The target is a YdhG-like domain-containing protein from Pseudomonadota.

Target sequence: MSDEKIEQLLRDICLNNPELHTVVQSIRALIYSLIPHASERVMYGGLIFADVTPFCGVFAYTSHISLEFSRGCDLQDPHQVLEGKGKIRRHIKIQQAGDIEAKHLKTYLLEAHQNSIEK

Starting minibinder: MSPRERIEAIIKELRQLKDQLEALDNQLTAEASEEEAEEINERFFRIIRKVDDIIDQLKRILAQ

A model of the two together, with the target as the first chain:
């Protein structure tokens, strides 16, 4: 029912870059495997995931994906993959499917989710 | 100026605008409470996303 905007966004991503579309779908699958009750909605041209409060966003560009953490400053960043110069927001740049494991997205998603439910 | 050079100049100006937006975001959030800083950053993020989208569109034109 509420998936109509999500489906349209995914179709637009696929038309622009089919390889990145596959990576977006893999990131979505990972998020749901870790946080099965996460909600998902389209905001700012990307996918926002929440449990009680938002914990991450997935934004596709022409040649990469940005996994956004609005409170990324609270993340430990043990693998030094977070980017961003601002006070609060950080992101992980994803260019290919292999980056999901190589940049340890599971670790960051779990911590971001935990932080979002502890506040 | 060639059409390619004009597009490259526009991209440069957009990057400069993005830098200015980021600097203002950092300045405003530095003195704000965490809740206010998060709200300010979200508004700036929305604007910056639009700038990045325009830059990406122009880069696609150059690649053709």
């Amino acid at each position: 029912m509420s998936d109509e905007k999500i489906e349209q966004l995914l179709r637009d991503i696929c038309l622009n870059n089919p390889e990145l579309h596959t990576v977006v779908q893999s990131i979505r699958a990972l998020i749901y495997s870790l946080i099965p009750h996460a909600s998902e909605r389209v905001m700012y041209g990307g996918l926002i995931f929440a449990d009680v409060t938002p914990f991450c966003g997935v934004f596709a560009y022409t040649s990469h994906i940005s996994l956004e953490f609005s409170r990324g400053c609270d993340l430990q960043d043990p693998h030094q993959v977070l980017e961003g110069k601002g006070k609060i927001r950080r992101h992980i740049k994803i260019q290919q499917a292999g980056d999901i494991e190589a940049k340890h997205l599971k670790t960051y998603l779990l911590e971001a989710h935990q932080n979002s439910i502890e506040k | 100026m060639s059409p390619r050079e004009r597009i490259e100049a526009i991209i440069k100006e957009l990057r400069q605008l993005k830098d200015q937006l980021e600097a203002l975001d950092n300045q405003l959030t530095a003195e704000a409470s965490e809740e206010e800083a998060e709200e300010i950053n979200e508004r700036f993020f929305r604007i910056i996303r639009k700038v990045d989208d325009i830059i990406d569109q122009l880069k696609r034109i150059l690649a053709q």

None of these binders was made or tested, so every structure and binding effect is a prediction.

## Mutant 1

The first mutant combined T29F, E42D and F45D. The binder's T29 had touched target K87, E42 had hydrogen-bonded to target Y44, and F45 had rested against target Y44, F59, E68 and R89.

It was predicted to bind far more weakly than the start, which remained the current lead. No reliable pose emerged, though trading an aromatic ring for an acid beside target E68 may have hurt.

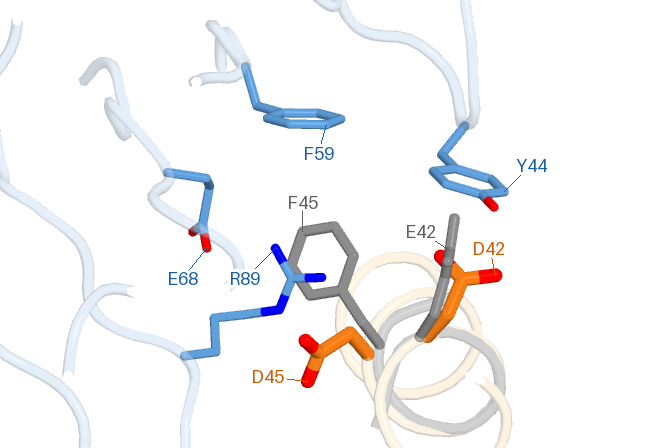
F45D and E42D overlaid on the starting pose (old side chains gray, new orange), with target Y44, F59, E68 and R89 in blue. Only one of the repeated predictions is pictured each time, with dashes for its possible hydrogen bonds; a bond that most other predictions lack is treated as absent in the text.

## Mutant 2

A30W and A37E enlarged two alanines that grazed target K87, with A37 also brushing target I88.

Predicted binding was much weaker, and the binder could not be placed with confidence. Perhaps there was too little room beside this target loop.

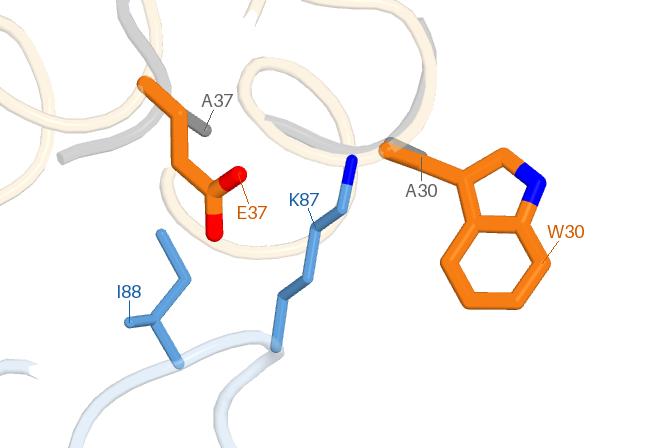
A37E and A30W overlaid on the starting pose, near target K87 and I88.

## Mutant 3

Next came E38V, F45S and D56N. E38 had formed a salt bridge with target R71, F45 had covered the patch around target F59, and D56 had touched target T62.

This mutant was also predicted to bind far more weakly, with no dependable pose. Losing both a charge pair and a ring could explain that.

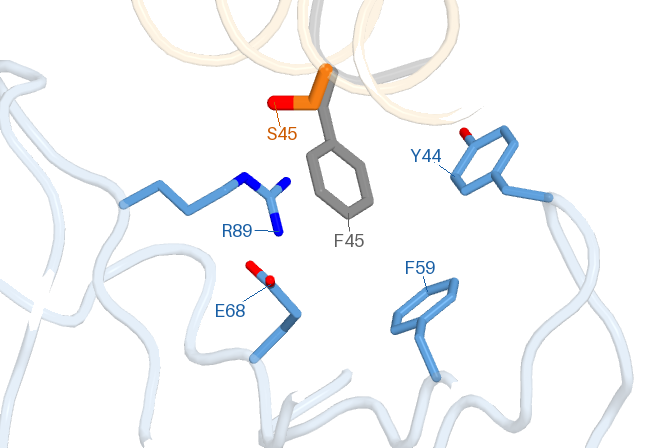
F45S overlaid on the starting pose, with target Y44, F59, E68 and R89.

## Mutant 4

D25M, A30D and N41E arrived together. D25 had no lasting partner, A30 grazed target K87, and N41 hydrogen-bonded to target R89.

The mutant was predicted to bind far more tightly and became the current lead. In a shifted pose, E41 nestled against the target loop and hydrogen-bonded to the backbone of its K87, I88 and R89. A carboxylate suits a run of backbone NH groups, and M25 and D30 made only glancing contact, so N41E probably mattered most, though it was never tried alone.

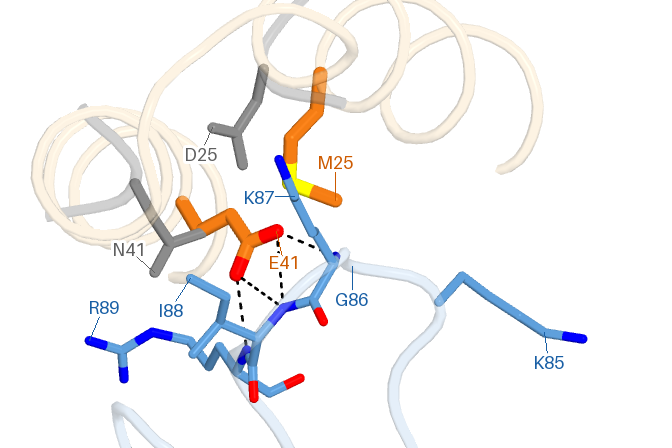
N41E and D25M beside the target loop from K85 to R89.

## Mutant 5

E34F and E41Q removed two acids. E34 had paired with target R71 and touched target I88, while E41 had held the loop's backbone.

Modelled binding became much weaker, and no trustworthy pose remained. Neutral glutamine may grip backbone NH groups less well, but the missing salt bridge could also be responsible.

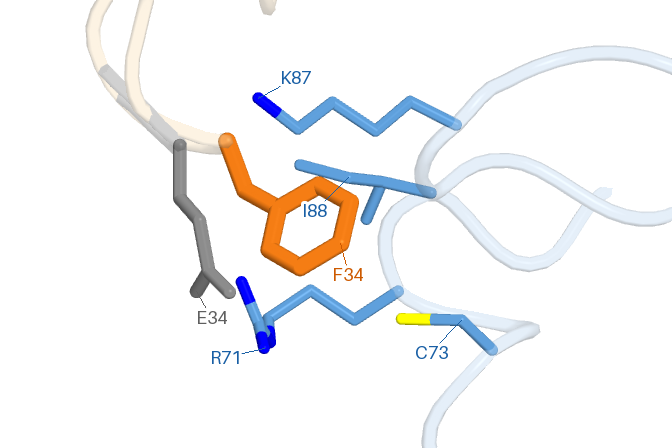
E34F overlaid on the current lead's pose, near target R71, C73, K87 and I88.

## Mutant 6

The swaps here were R49Y and Q57E. In the current lead, R49 contacted target Y61 and H91 and formed a salt bridge with target E68, while Q57 touched target T62.

The pair was predicted to bind more weakly. Y49 still reached target Y61 and H91, and E57 kept its contact. The lost salt bridge alone seems an incomplete explanation.

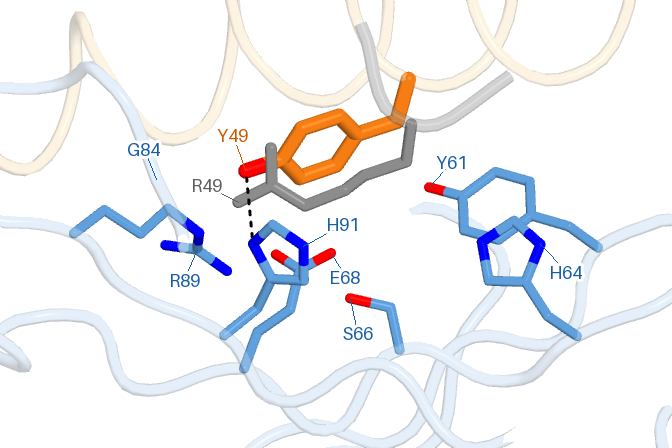
R49Y among target Y61, E68 and H91.

## Mutant 7

This mutant carried E38Y, F45Y and Q57H. E38 had engaged target R71 and I88, F45 had lain on target F59, E68 and R89, and Q57 had met target T62.

The prediction was for much weaker binding. Y38 settled on target S70, Y45 hydrogen-bonded to the backbone of target K85 and G86, and H57 kept its partner. The new bonds apparently could not offset the losses, including E38's salt bridge.

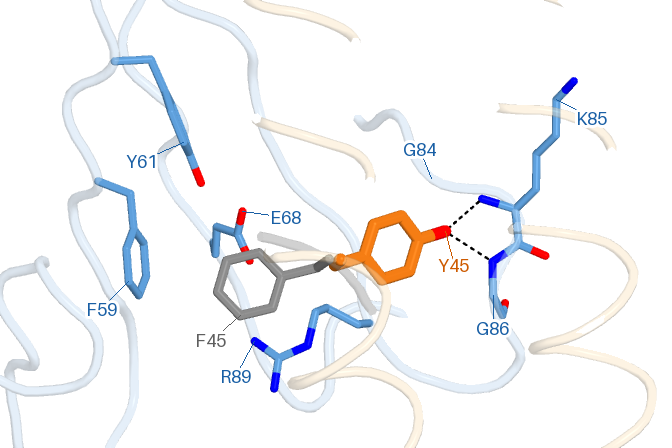
F45Y with target F59, E68, K85, G86 and R89.

## Mutant 8

D30W, E38Y and R49H replaced a residue skimming target K87 and the salt-bridge partners of target R71 and E68.

Again the binder was predicted to hold far more weakly. W30 gained nothing, Y38 moved to target S70, and H49 hydrogen-bonded to target S66 and E68. Binder E34, A37 and E41 all stopped resting against target I88, suggesting a loosened grip on the loop.

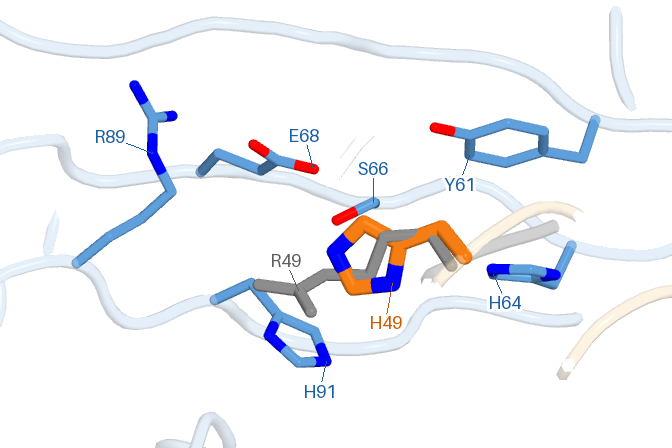
R49H near target Y61, S66, E68 and H91.

## Mutant 9

F45Y returned, this time with R46W. F45 had sat against target F59, E68 and R89, and R46 against target Y44.

Predicted binding weakened sharply. W46 stayed on target Y44, while Y45 reached the backbone of target K85 and G86. Binder R49 left target H91 and came close to target R89, so repulsion between positive charges may have contributed.

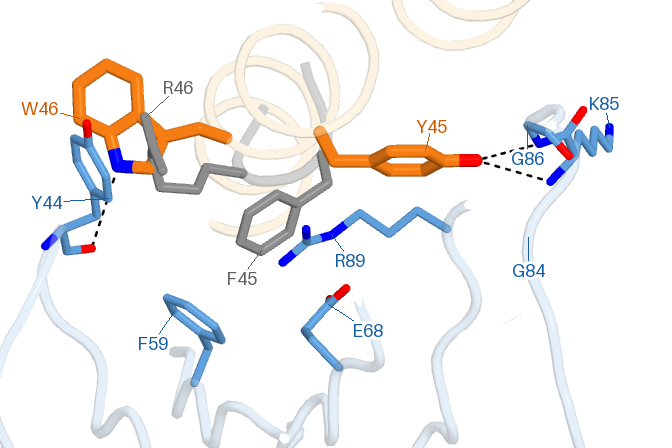
F45Y and R46W with target Y44, K85, G86 and R89.

## Mutant 10

M25E and V51I altered two peripheral residues: M25 just brushed target G86, and V51 had no consistent contact.

This version was predicted to bind more weakly. Neither new side chain engaged the target, but the pose moved and binder E22 and N26 lost their contacts with target K85. The effect was probably indirect.

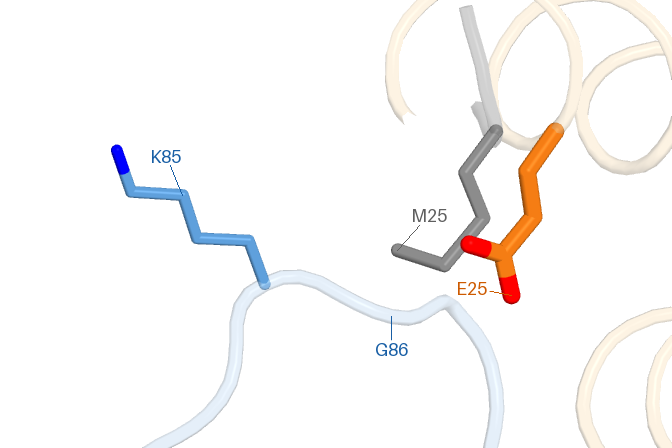
M25E near target K85 and G86.

## Mutant 11

E38Q, R49S and D53N neutralized three charges. E38 and R49 had paired with target R71 and E68, and D53 had hydrogen-bonded along target T62, S63 and H64.

Much weaker binding was predicted. Q38 touched only target I88 and S49 only target Y61. N53 kept the backbone bonds but lost those to the side chains of target S63 and H64. Several polar losses likely added up.

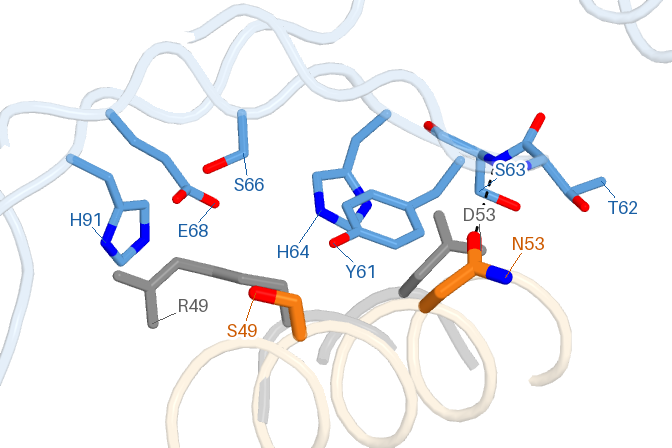
D53N and R49S with target Y61, T62, S63, H64 and E68.

## Mutant 12

E38D and F45L trimmed the acid facing target R71 and I88 and the ring lying on target F59, E68 and R89.

The mutant was expected to bind far more weakly. D38 paired with target R89 instead, and L45 touched only that same arginine. The smaller side chains may have lacked the reach to span this surface.

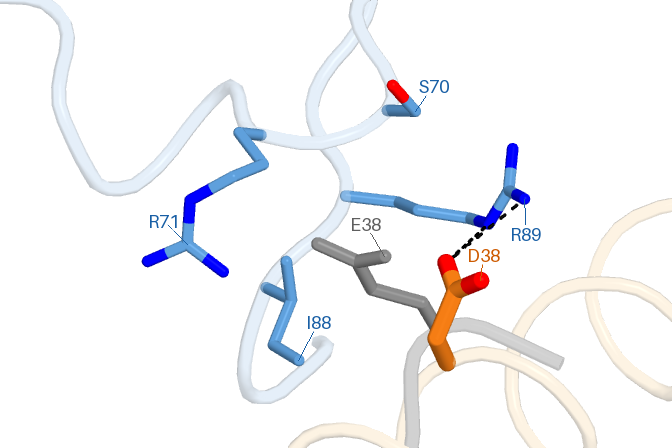
E38D among target S70, R71, I88 and R89.

## Mutant 13

E42L accompanied a charge reversal, R49E. E42 had only grazed target Y44 and R89, while R49 had contacted target Y61, E68 and H91.

Predicted to bind more tightly, this mutant became the current lead. L42 lay against target Y44 and R89, whose ring and aliphatic stem plausibly suit a hydrophobic neighbor. E49 hydrogen-bonded to target H64 and H91. Binder R46 took over the salt bridge with target E68, which may be why R49 could be spared here.

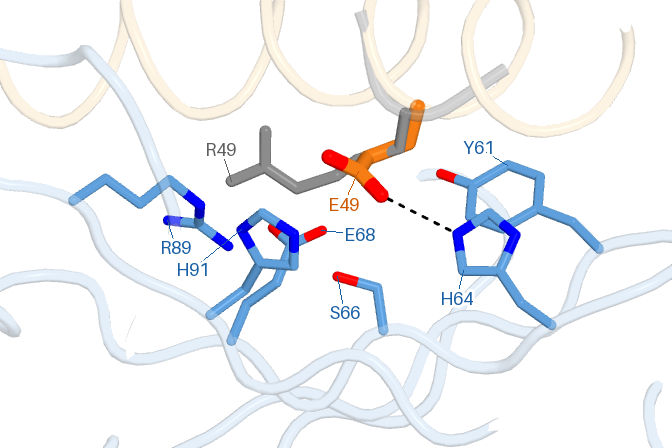
R49E with target Y61, H64, S66, E68 and H91.

## Mutant 14

F45Y was now paired with K50R. F45 had been touching target E68, R89 and H91, and K50 target Y61.

The combination was predicted to bind more tightly and took over as the current lead. Y45 hydrogen-bonded to the backbone of target K85 and leaned on target H91, while R50 stayed on target Y61. Binder E38 switched its salt bridge from target R71 to R89.

F45Y had appeared in two much poorer mutants, so its value may depend on its neighbors, or K50R may have supplied the gain.

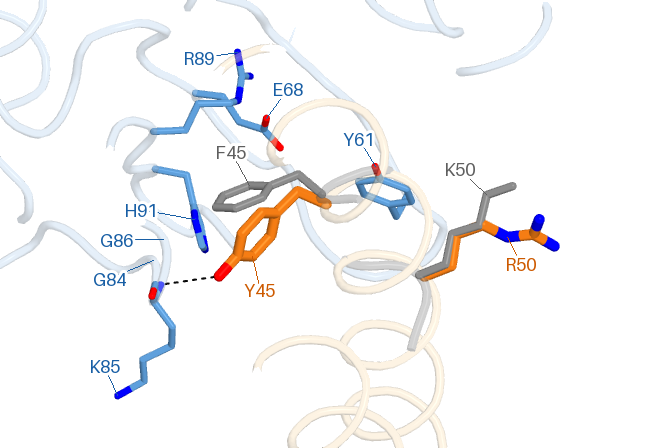
F45Y and K50R near target Y61, K85, R89 and H91.

## Mutant 15

N26W, E41I and E49T changed three hydrogen-bonding residues. N26 had bonded to the backbone of target K85, E41 to that of target K87 through R89, and E49 to target H64 and H91.

Computed binding was far weaker, with no convincing pose. Isoleucine's side chain cannot accept hydrogen bonds, making E41I a likely culprit, although the other swaps may share the blame.

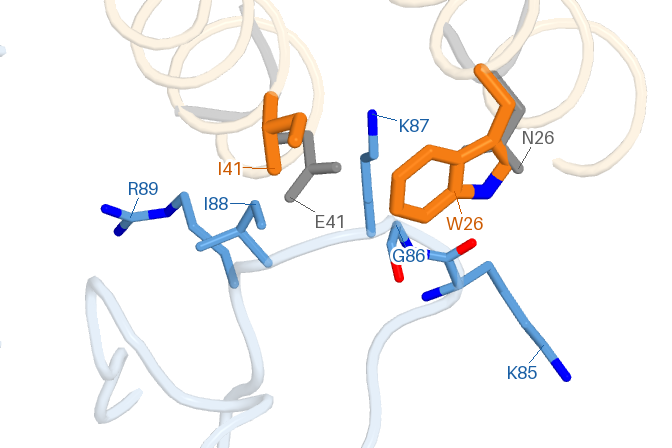
N26W and E41I overlaid on the current lead's pose, beside target K85 through R89.

## Mutant 16

N26A and L42W replaced the amide bonded to target K85 and the leucine resting on target Y44 and R89.

This mutant was predicted to bind more weakly and was dropped. W42 additionally reached target M43 and F59, but A26 lost the hydrogen bond, and binder E38 sat less snugly on the target. The extra surface apparently did not repay those losses.

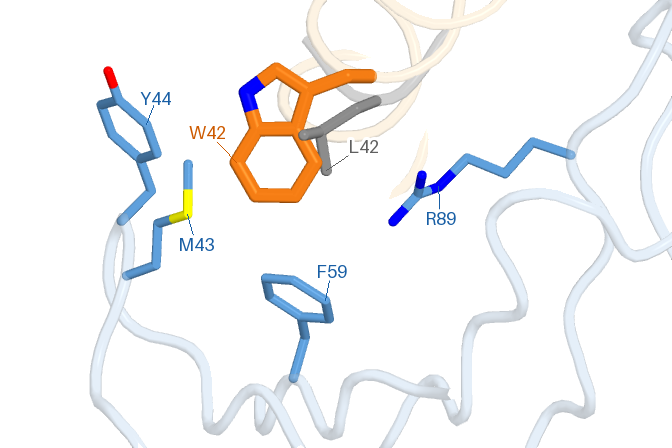
L42W against target M43, Y44, F59 and R89.

## What this target wants

The best design was mutant 14, predicted to bind far more tightly than the start. It carried D25M, A30D, N41E, E42L, F45Y, R49E and K50R.

Final sequence: MSPRERIEAIIKELRQLKDQLEALMNQLTDEASEEEAEEIELRFYRIIERVDDIIDQLKRILAQ

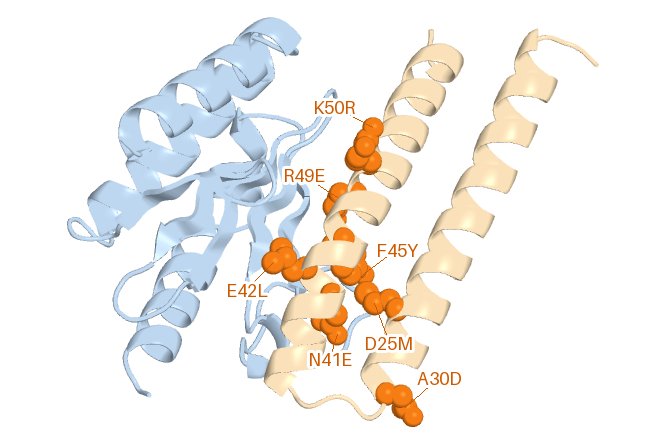
The final complex, with the target pale blue, the binder pale orange and side chains changed from the start as orange spheres.

Because swaps always came in groups, the lessons for single positions are inferences. The predictions favor acids along the binder's second helix: E41 on the backbone of target K87 through R89, D53 on target T62 through H64, and E34 and E38 beside the target's arginines.

In the middle, they favor leucine at binder position 42 and an aromatic ring at 45. Glutamate at 49 suited the target's histidines when binder R46 paired with target E68, and tyrosine at 45 was kept only in that setting, alongside R50. On the first helix, N26 added a hydrogen bond to the target loop.

The predictions argue against neutralizing E41 or D53, shortening or replacing E38, and removing the ring at 45. Bulk was no shortcut either: every mutant that introduced tryptophan was predicted to bind more weakly.